Side-chain swaps in a nanobody designed against a Pseudonocardia ATP-binding protein

The target is an ATP-binding protein from Pseudonocardia, or possibly one domain of it.

Target sequence: MNDGRTLSHGGTPRLRLRHRADPVELGRIRRHIAGWARRSGVPEDVTMDLQLAVGEAVANGVEHAYGSGGAGTVEVDVAVRDEPPVAVVVRVTDHGTWRTAPAATGYRGRGLLMIERLAQQVRVLPSSGGTEVCFEIRYPG

Starting nanobody, numbered sequentially and not by an antibody scheme: QVQLVESGGGLVQAGGSLRLSCAASGSISGALKLGWYRQAPGKQRELVAAILGSRPPFYADSVKGRFTLSRDNAKNTVYLQMNSLKPEDTAVYYCNVFLDGDYWGQGTQVTVSS

Structure prediction before any mutation:
Amino acid sequence: MNDGRTLSHGGTPRLRLRHRADPVELGRIRRHIAGWARRSGVPEDVTMDLQLAVGEAVANGVEHAYGSGGAGTVEVDVAVRDEPPVAVVVRVTDHGTWRTAPAATGYRGRGLLMIERLAQQVRVLPSSGGTEVCFEIRYPG
Amino acid sequence: QVQLVESGGGLVQAGGSLRLSCAASGSISGALKLGWYRQAPGKQRELVAAILGSRPPFYADSVKGRFTLSRDNAKNTVYLQMNSLKPEDTAVYYCNVFLDGDYWGQGTQVTVSS
């Protein structure tokens, strides 16, 4: 399983993770995100919120892929935007092998409300074979 | 590891009240998330209420104003006071605590009759 590495992108911190869509990976993903956030100068309260929001987004994707008898991967992209409004920008993409494509409303009942409480600019974009959840967590720079 | 045991479920008439308790076998004072989910037959598990870190509790729209989430760190217990219950609240209710990972209880059945 690929756990990703921190990548520089024009001098701003970025991390991309790709994992099997499996509940056991959730803890590893959260720990990597937290470590990256701290090394990137993200405040601790934002790092905690990031862990929770990413965790809910990943859990939603895993539940659809795994609970339906499917298999797949989840990708997590995070980056710091160091121009106002300063934020951690997040994209969580699942690539589950669904029997039927999940509708964006299928994510509403589990954890999306939590993400909306923690983050701004929350969007859910359905795609062929998966779903993309985007959001950002703003903080004073 | 932490074990969670739910109690307080049961059968109740519409308009009635129940108080669910979730006793943890270890400390929950450092939890990043404490809350309750529910799952009705044939439906996905949904968030009912949660406390995130030190923030005030928040609630699903369907239960807001009727349910109150609280915690007692000294007793390592999470509570869900459910008032003005409706038949659509019928579900298995699961306690959830996030510490170093997610911990789940086995669930307690709540059945609301009309």

Every structure here is computed, and every statement about binding comes from a prediction for the interface, not from a measurement.

The first candidate makes the swaps K33->N, S54->T and D102->S in the nanobody, and it is far less likely to bind than the starting design, by the model. In the starting design, K33 in CDR1 forms a salt bridge with target E56 and lies against target M114, while D102 in CDR3 pairs with target R30. S54 in CDR2 has no lasting contact. Neutral asparagine and serine cannot form salt bridges, which may explain the result, but the candidate has no reliable pose in which to check. The starting design is kept.

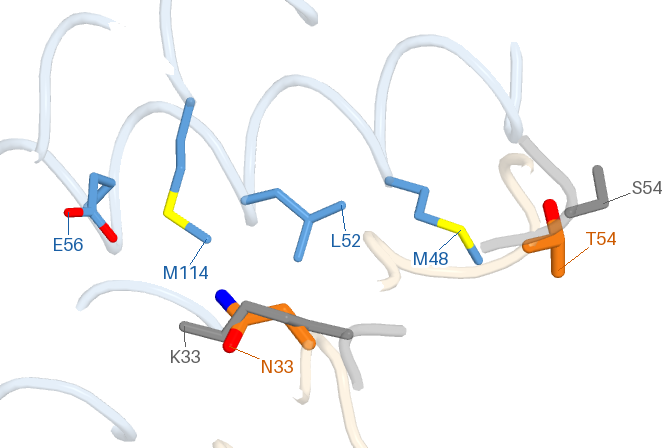
The K33->N and S54->T swaps with target M48, L52, E56 and M114, showing old side chains in gray, new ones in orange and target residues in blue. Throughout, dashed lines are the polar contacts of just the one model drawn; the discussion ignores those that don't recur across predictions.

The next candidate carries F58->Y in CDR2, and predicted affinity falls sharply. F58 rests on a target helix, against L113, M114 and R117. Tyrosine adds only a hydroxyl group, yet the model can no longer place the nanobody with confidence. A plausible reading is that this largely nonpolar patch accommodates neither the extra length nor the polar tip.

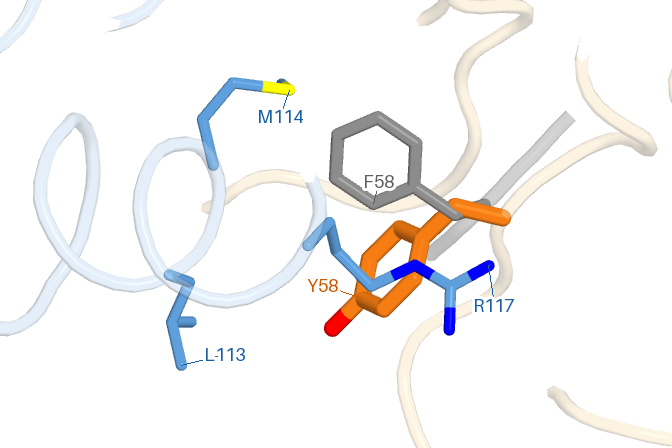
The F58->Y swap with target L113, M114 and R117.

With F98->Y and D100->A, both in CDR3, the nanobody is less likely to bind, by the model. F98 lies against target R30 and L52, whereas Y98 keeps only R30. Position 100 makes no consistent contact as either aspartate or alanine. The lost hydrophobic contact is a possible cause, although the two swaps are not tested apart. The starting design remains the best design so far.

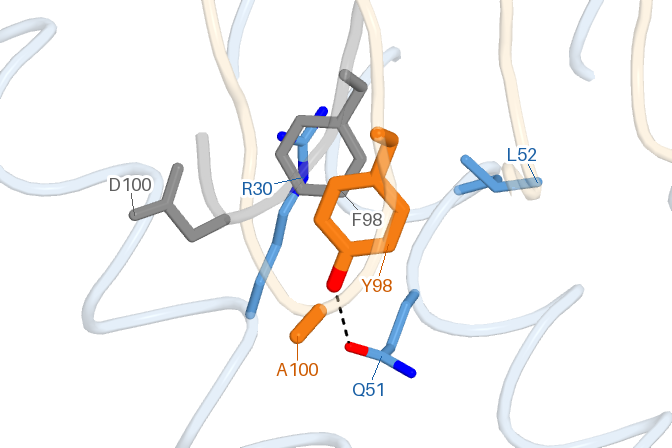
The F98->Y and D100->A swaps with target R30, Q51 and L52.

The single swap F58->I raises predicted affinity. I58 meets the same target residues as the phenylalanine did: L113, M114 and R117. Elsewhere, nanobody K33 gains a contact with target L52, and nanobody L47 loses its contact with target M114. Since the partners of position 58 are unchanged, the gain may come from shape, with a compact, branched side chain fitting the helix better than a flat ring. This candidate becomes the best design so far.

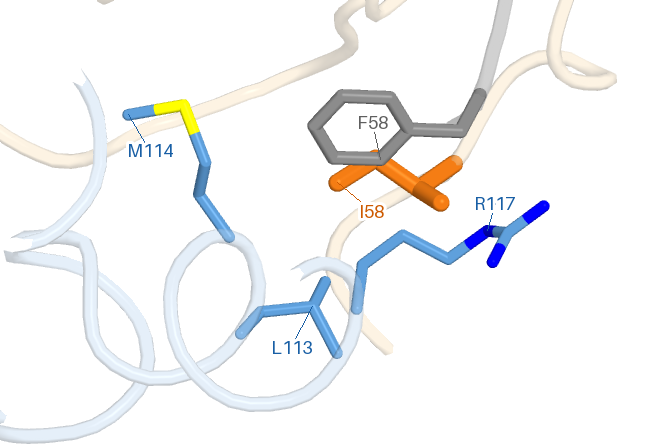
The F58->I swap with target L113, M114 and R117.

Pairing R55->F with Y59->H in CDR2 makes the nanobody much less likely to bind, by the model. R55 forms a salt bridge with target D49 and lies along target R117, while Y59 only grazes target L113. No dependable pose emerges for the candidate. Phenylalanine offers no charge to D49, so position 55 is the likelier source of the loss, though the histidine cannot be cleared. Neither swap is retained.

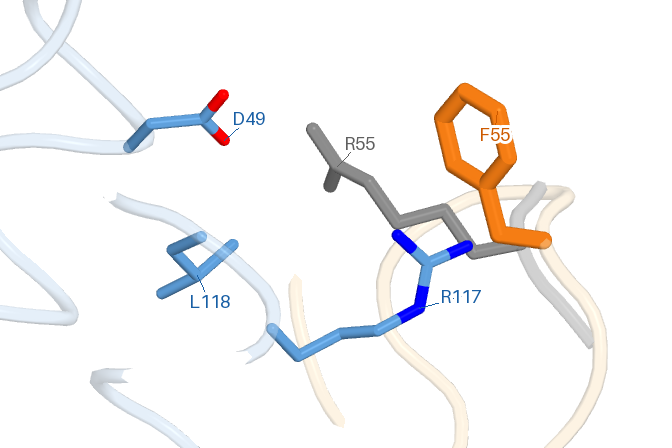
The R55->F swap, with the variant laid onto the earlier design's pose, beside target D49, R117 and L118.

Predicted affinity falls with the swap F98->E. The glutamate stays against target R30 and forms a salt bridge with it, but gives up the ring's contact with target L52. Nanobody D102 loses its own salt bridge with R30, and nanobody K33 moves away from both R30 and L52 of the target. The new ion pair thus appears to replace an existing one, at the cost of some hydrophobic packing. F98 stays in place.

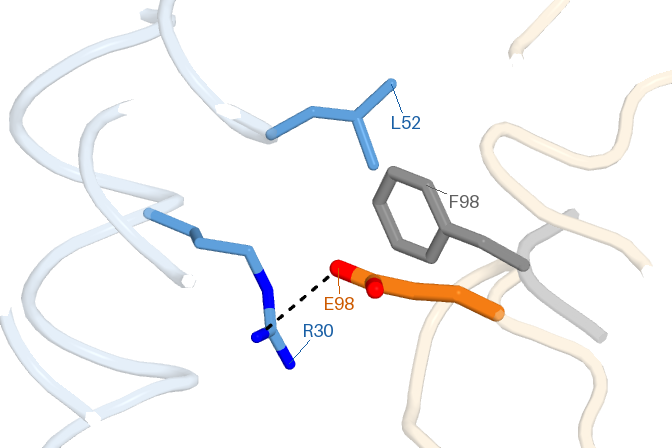
The F98->E swap with target R30 and L52.

A candidate combining K33->R, F98->W and D102->S is far less likely to bind, by the model. In the best design so far, K33 pairs with target E56 but also sits near the like charge of target R30, and both K33 and F98 touch target L52. Enlarging the two side chains may crowd this shared space, while serine removes the charge that D102 presents to R30. The predicted pose is too uncertain to distinguish these causes, and the swaps are dropped.

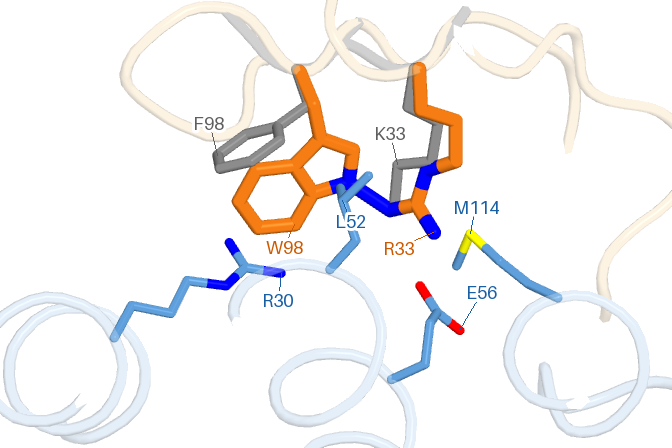
The K33->R and F98->W swaps, with the variant laid onto the earlier design's pose, beside target R30, L52, E56 and M114.

The nanobody swaps K33->F, L52->I and F98->L leave predicted affinity about the same. The pose shifts, and F33 settles against target L52, R110 and M114, without the lysine's salt bridge or its unfavorable proximity to R30. Nanobody I52 in CDR2 keeps target M114 and L118 and trades target R117 for L52. L98 keeps target R30 and trades target L52 for R110. Nanobody L32 gains target Q51, but I58 leaves target L113 and D102 no longer pairs with R30. Gains and losses seem to cancel, which suggests that the salt bridge from position 33 is replaceable. The best design so far is unchanged.

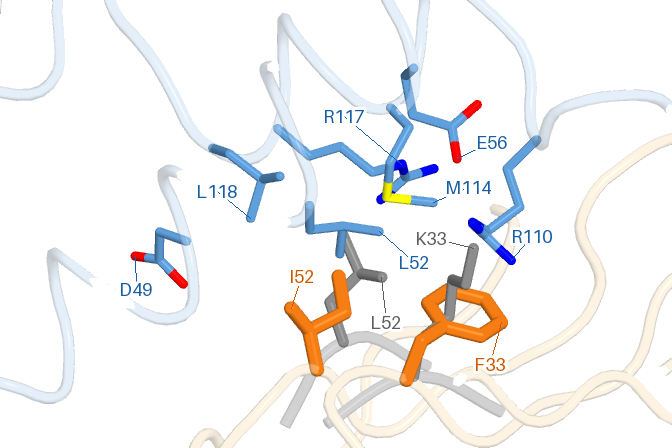
The nanobody swaps L52->I and K33->F with target D49, L52, E56, R110, M114, R117 and L118.

When the nanobody carries L52->I, R55->S and D102->N, predicted affinity drops steeply. Its L52 had rested on target M114, R117 and L118, and its R55 and D102 had formed salt bridges with target D49 and R30. The model finds no convincing pose for the candidate. Because I52 is tolerated in the previous combination, removal of the charged side chains is the more probable explanation. None of the swaps is kept.

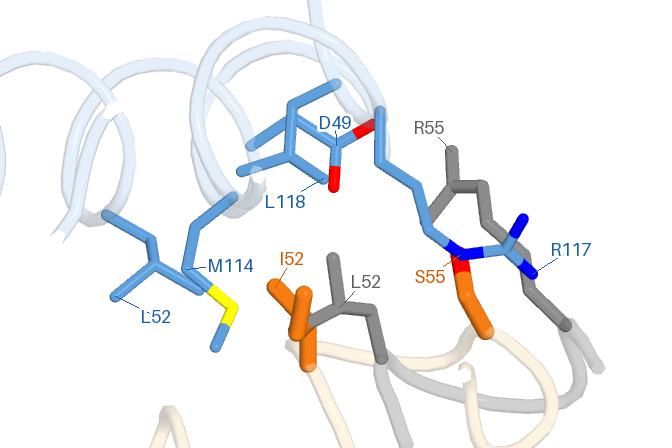
The nanobody swaps L52->I and R55->S with target D49, L52, M114, R117 and L118.

The combination of S54->T, I58->F and D102->S is much less likely to bind, by the model. T54 makes no regular contact, like the serine before it, and F58 covers the same target residues as I58. S102 merely brushes target L26, where D102 had paired with R30. Nanobody L47 regains target M114, while nanobody K33 and L52 lose their contacts with target L52 and R117, respectively. The return to phenylalanine undoes an earlier gain, and the missing salt bridge probably adds to the loss. The design with only F58->I remains the best so far.

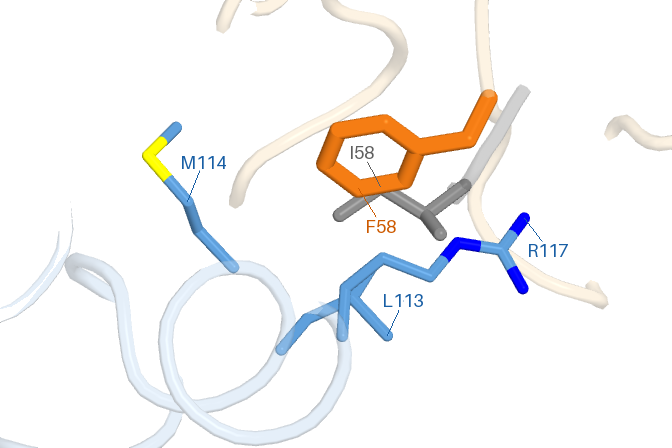
The I58->F swap with target L113, M114 and R117.

With K33->A and L34->V in CDR1 and F98->Q in CDR3, the nanobody is more likely to bind, by the model. Alanine barely reaches target L52, so the salt bridge with target E56 disappears, but so does the positive charge beside target R30. Q98 forms a hydrogen bond with R30 in place of the ring's packing, and position 34 has no steady contact before or after. The pose shifts, bringing nanobody L32 onto target R30 and L47 onto target M114, while I58 leaves M114. A more welcoming environment for R30 may account for the gain, though no swap can be credited alone. All three are carried into the new best design so far.

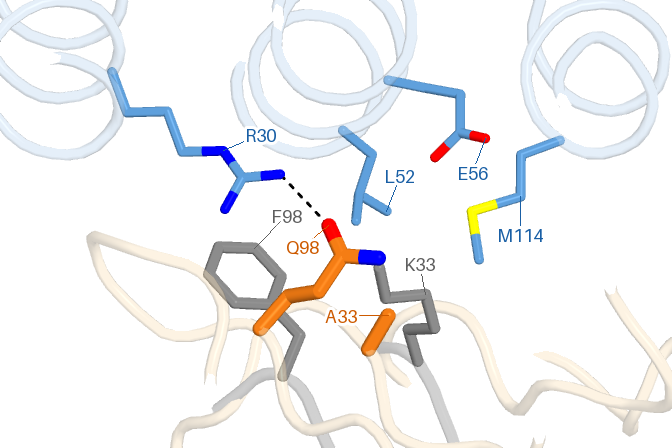
The F98->Q and K33->A swaps with target R30, L52, E56 and M114.

The nanobody swaps L52->F, L99->I and D100->A lower predicted affinity. F52 keeps target L118 but exchanges target M114 for L52. Position 99 in CDR3 only skims target R30 with either side chain. D100 forms a salt bridge with target R31 in the current pose, and alanine leaves just glancing contacts with target L26, G27, R30 and R31. Framework Y37 gains a hydrogen bond to target E56, apparently too little to offset the losses. The candidate is set aside.

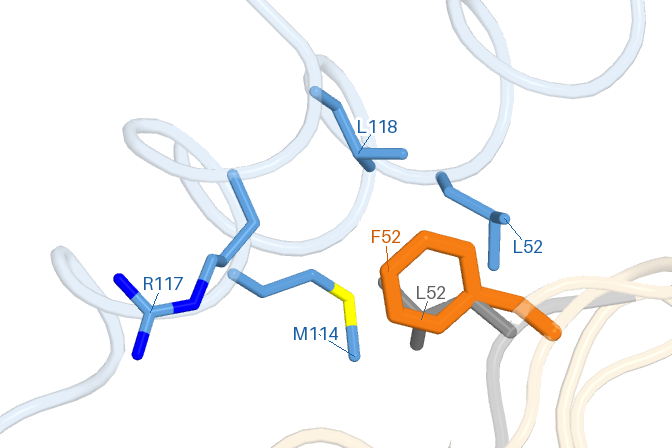
The nanobody swap L52->F with target L52, M114, R117 and L118.

Predicted affinity rises sharply with G53->L in CDR2 and D100->E in CDR3. Glycine has no side chain and no stable contact, whereas L53 lies against target M48. E100 preserves the salt bridge with target R31, packs against G27 and R31, and adds a backbone hydrogen bond with R30. Nanobody Y37 now packs against and hydrogen-bonds to target E56, and R55 adds packing to its salt bridge with target D49. Nanobody L32 and L52 lose target R30 and L118, respectively. Both the new hydrophobic contact and the longer reach of glutamate could contribute, and the pair is kept in the best design so far.

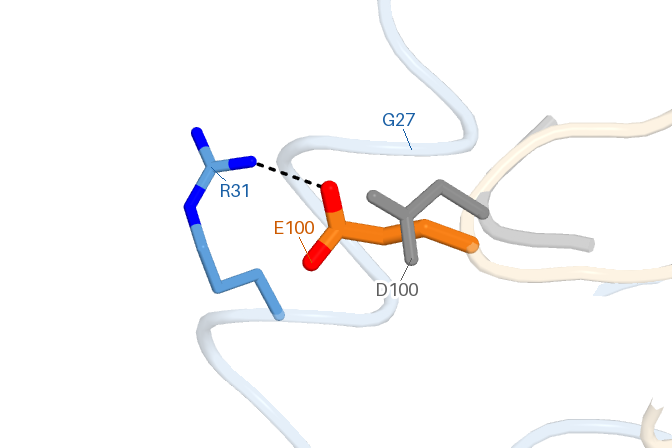
The D100->E swap with target G27 and R31.

The swap I58->F, made alone on this design, leaves it less likely to bind, by the model. I58 contacts target L113 and R117, but the ring keeps only R117. Nanobody R55 gains target L118, while Y37 loses its packing against target E56. Isoleucine is thus favored over phenylalanine in a second background, here perhaps because it holds L113, and it is retained.

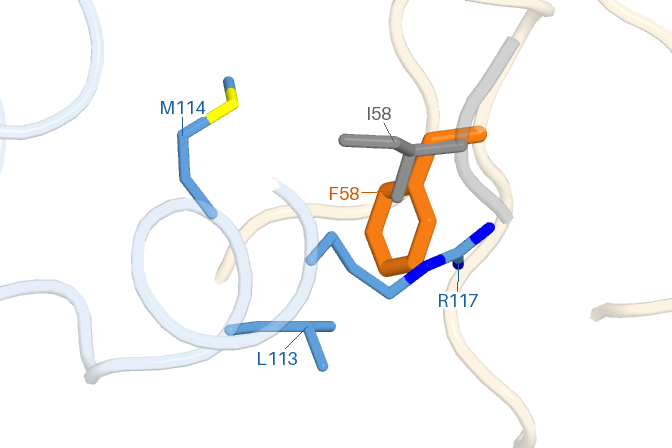
The I58->F swap with target L113, M114 and R117.

For I58->S together with G101->L in CDR3, predicted affinity falls a long way. S58 forms a hydrogen bond with target R117 but provides none of the isoleucine's packing. G101 lightly touches target G27 and R30, and leucine extends this to P23, V24 and L26 without making firm contact. Nanobody L32 moves from target M48 to R30, Y37 stops packing against target E56, and framework R45 leaves target R110. The hydrogen bond appears a poor substitute for hydrophobic contact, although L101 may share responsibility. Both swaps are discarded.

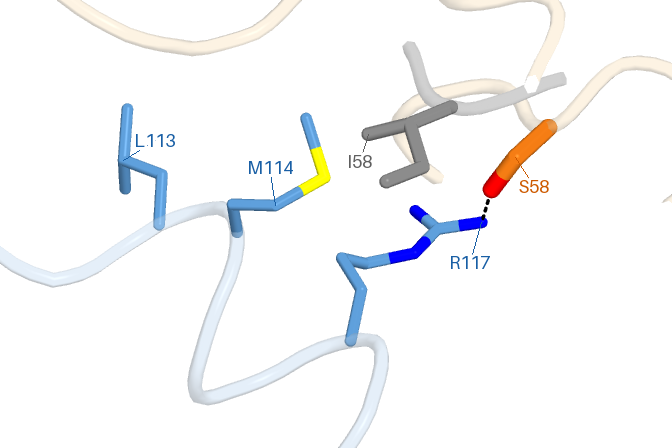
The I58->S swap with target L113, M114 and R117.

A candidate with A33->G, R55->S and I58->T is far less likely to bind, by the model. Glycine gives up the alanine's light contacts with target L52 and M114. The nanobody adopts a different pose, with S55 against target A59 instead of D49, and T58 against target Y66 instead of L113 and R117. Removing a charged anchor and a hydrophobic one together probably leaves CDR2 too little to hold its original place. These swaps are not kept.

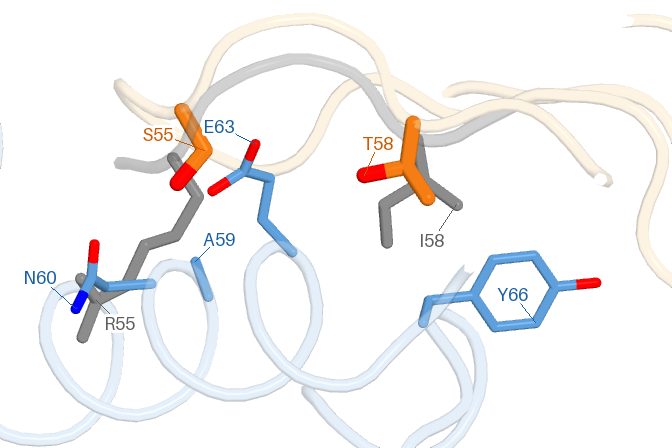
The R55->S and I58->T swaps, with the old binder laid onto the new pose, beside target A59, N60, E63 and Y66.

The best design overall carries K33->A, L34->V, G53->L, F58->I, F98->Q and D100->E. It is far more likely to bind than the starting design, by the model, and its interface is predicted with confidence.

Final sequence: QVQLVESGGGLVQAGGSLRLSCAASGSISGALAVGWYRQAPGKQRELVAAILLSRPPIYADSVKGRFTLSRDNAKNTVYLQMNSLKPEDTAVYYCNVQLEGDYWGQGTQVTVSS

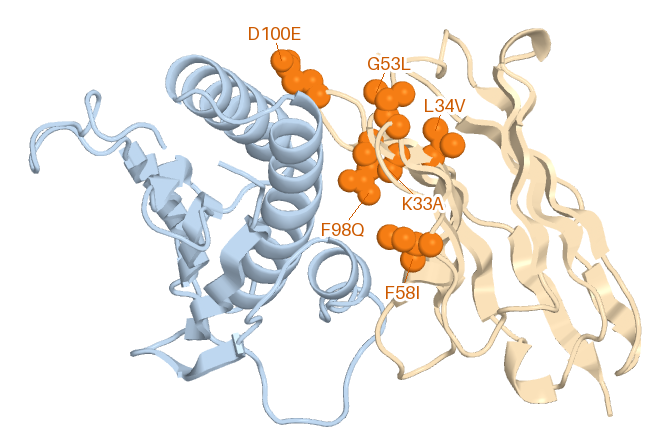
The whole final complex, with the target in pale blue, the nanobody in pale orange and the side chains that differ from the start as orange spheres.

The predictions favor a binder that covers the target's exposed hydrophobic residues with aliphatic side chains. Nanobody L32 and L53 cover target M48, nanobody L47 and L52 meet target M114, and I58 lies on target L113 and R117. Position 58 has the clearest evidence: isoleucine outperforms phenylalanine, tyrosine does far worse, and serine and threonine appear only in poor candidates.

Around this packing, the predictions favor complementary charges and hydrogen bonds. Nanobody R55 pairs with target D49, E100 with R31, D102 with R30 and R110, and framework D61 with R117. Neutral Q98 hydrogen-bonds to target R30 while touching target L52, Y37 hydrogen-bonds to target E56, and a small alanine suffices at position 33. Framework Q44, R45 and W104 add contacts with the target loop from R108 to R110, although these positions are never varied.

The changes to avoid, on these predictions, are rings or polar side chains at position 58, glutamate at 98, and loss of charge at 55, 100 or 102, with the caution that those charges are only ever removed alongside other swaps. A new salt bridge or hydrogen bond does not by itself raise predicted affinity when it displaces existing packing.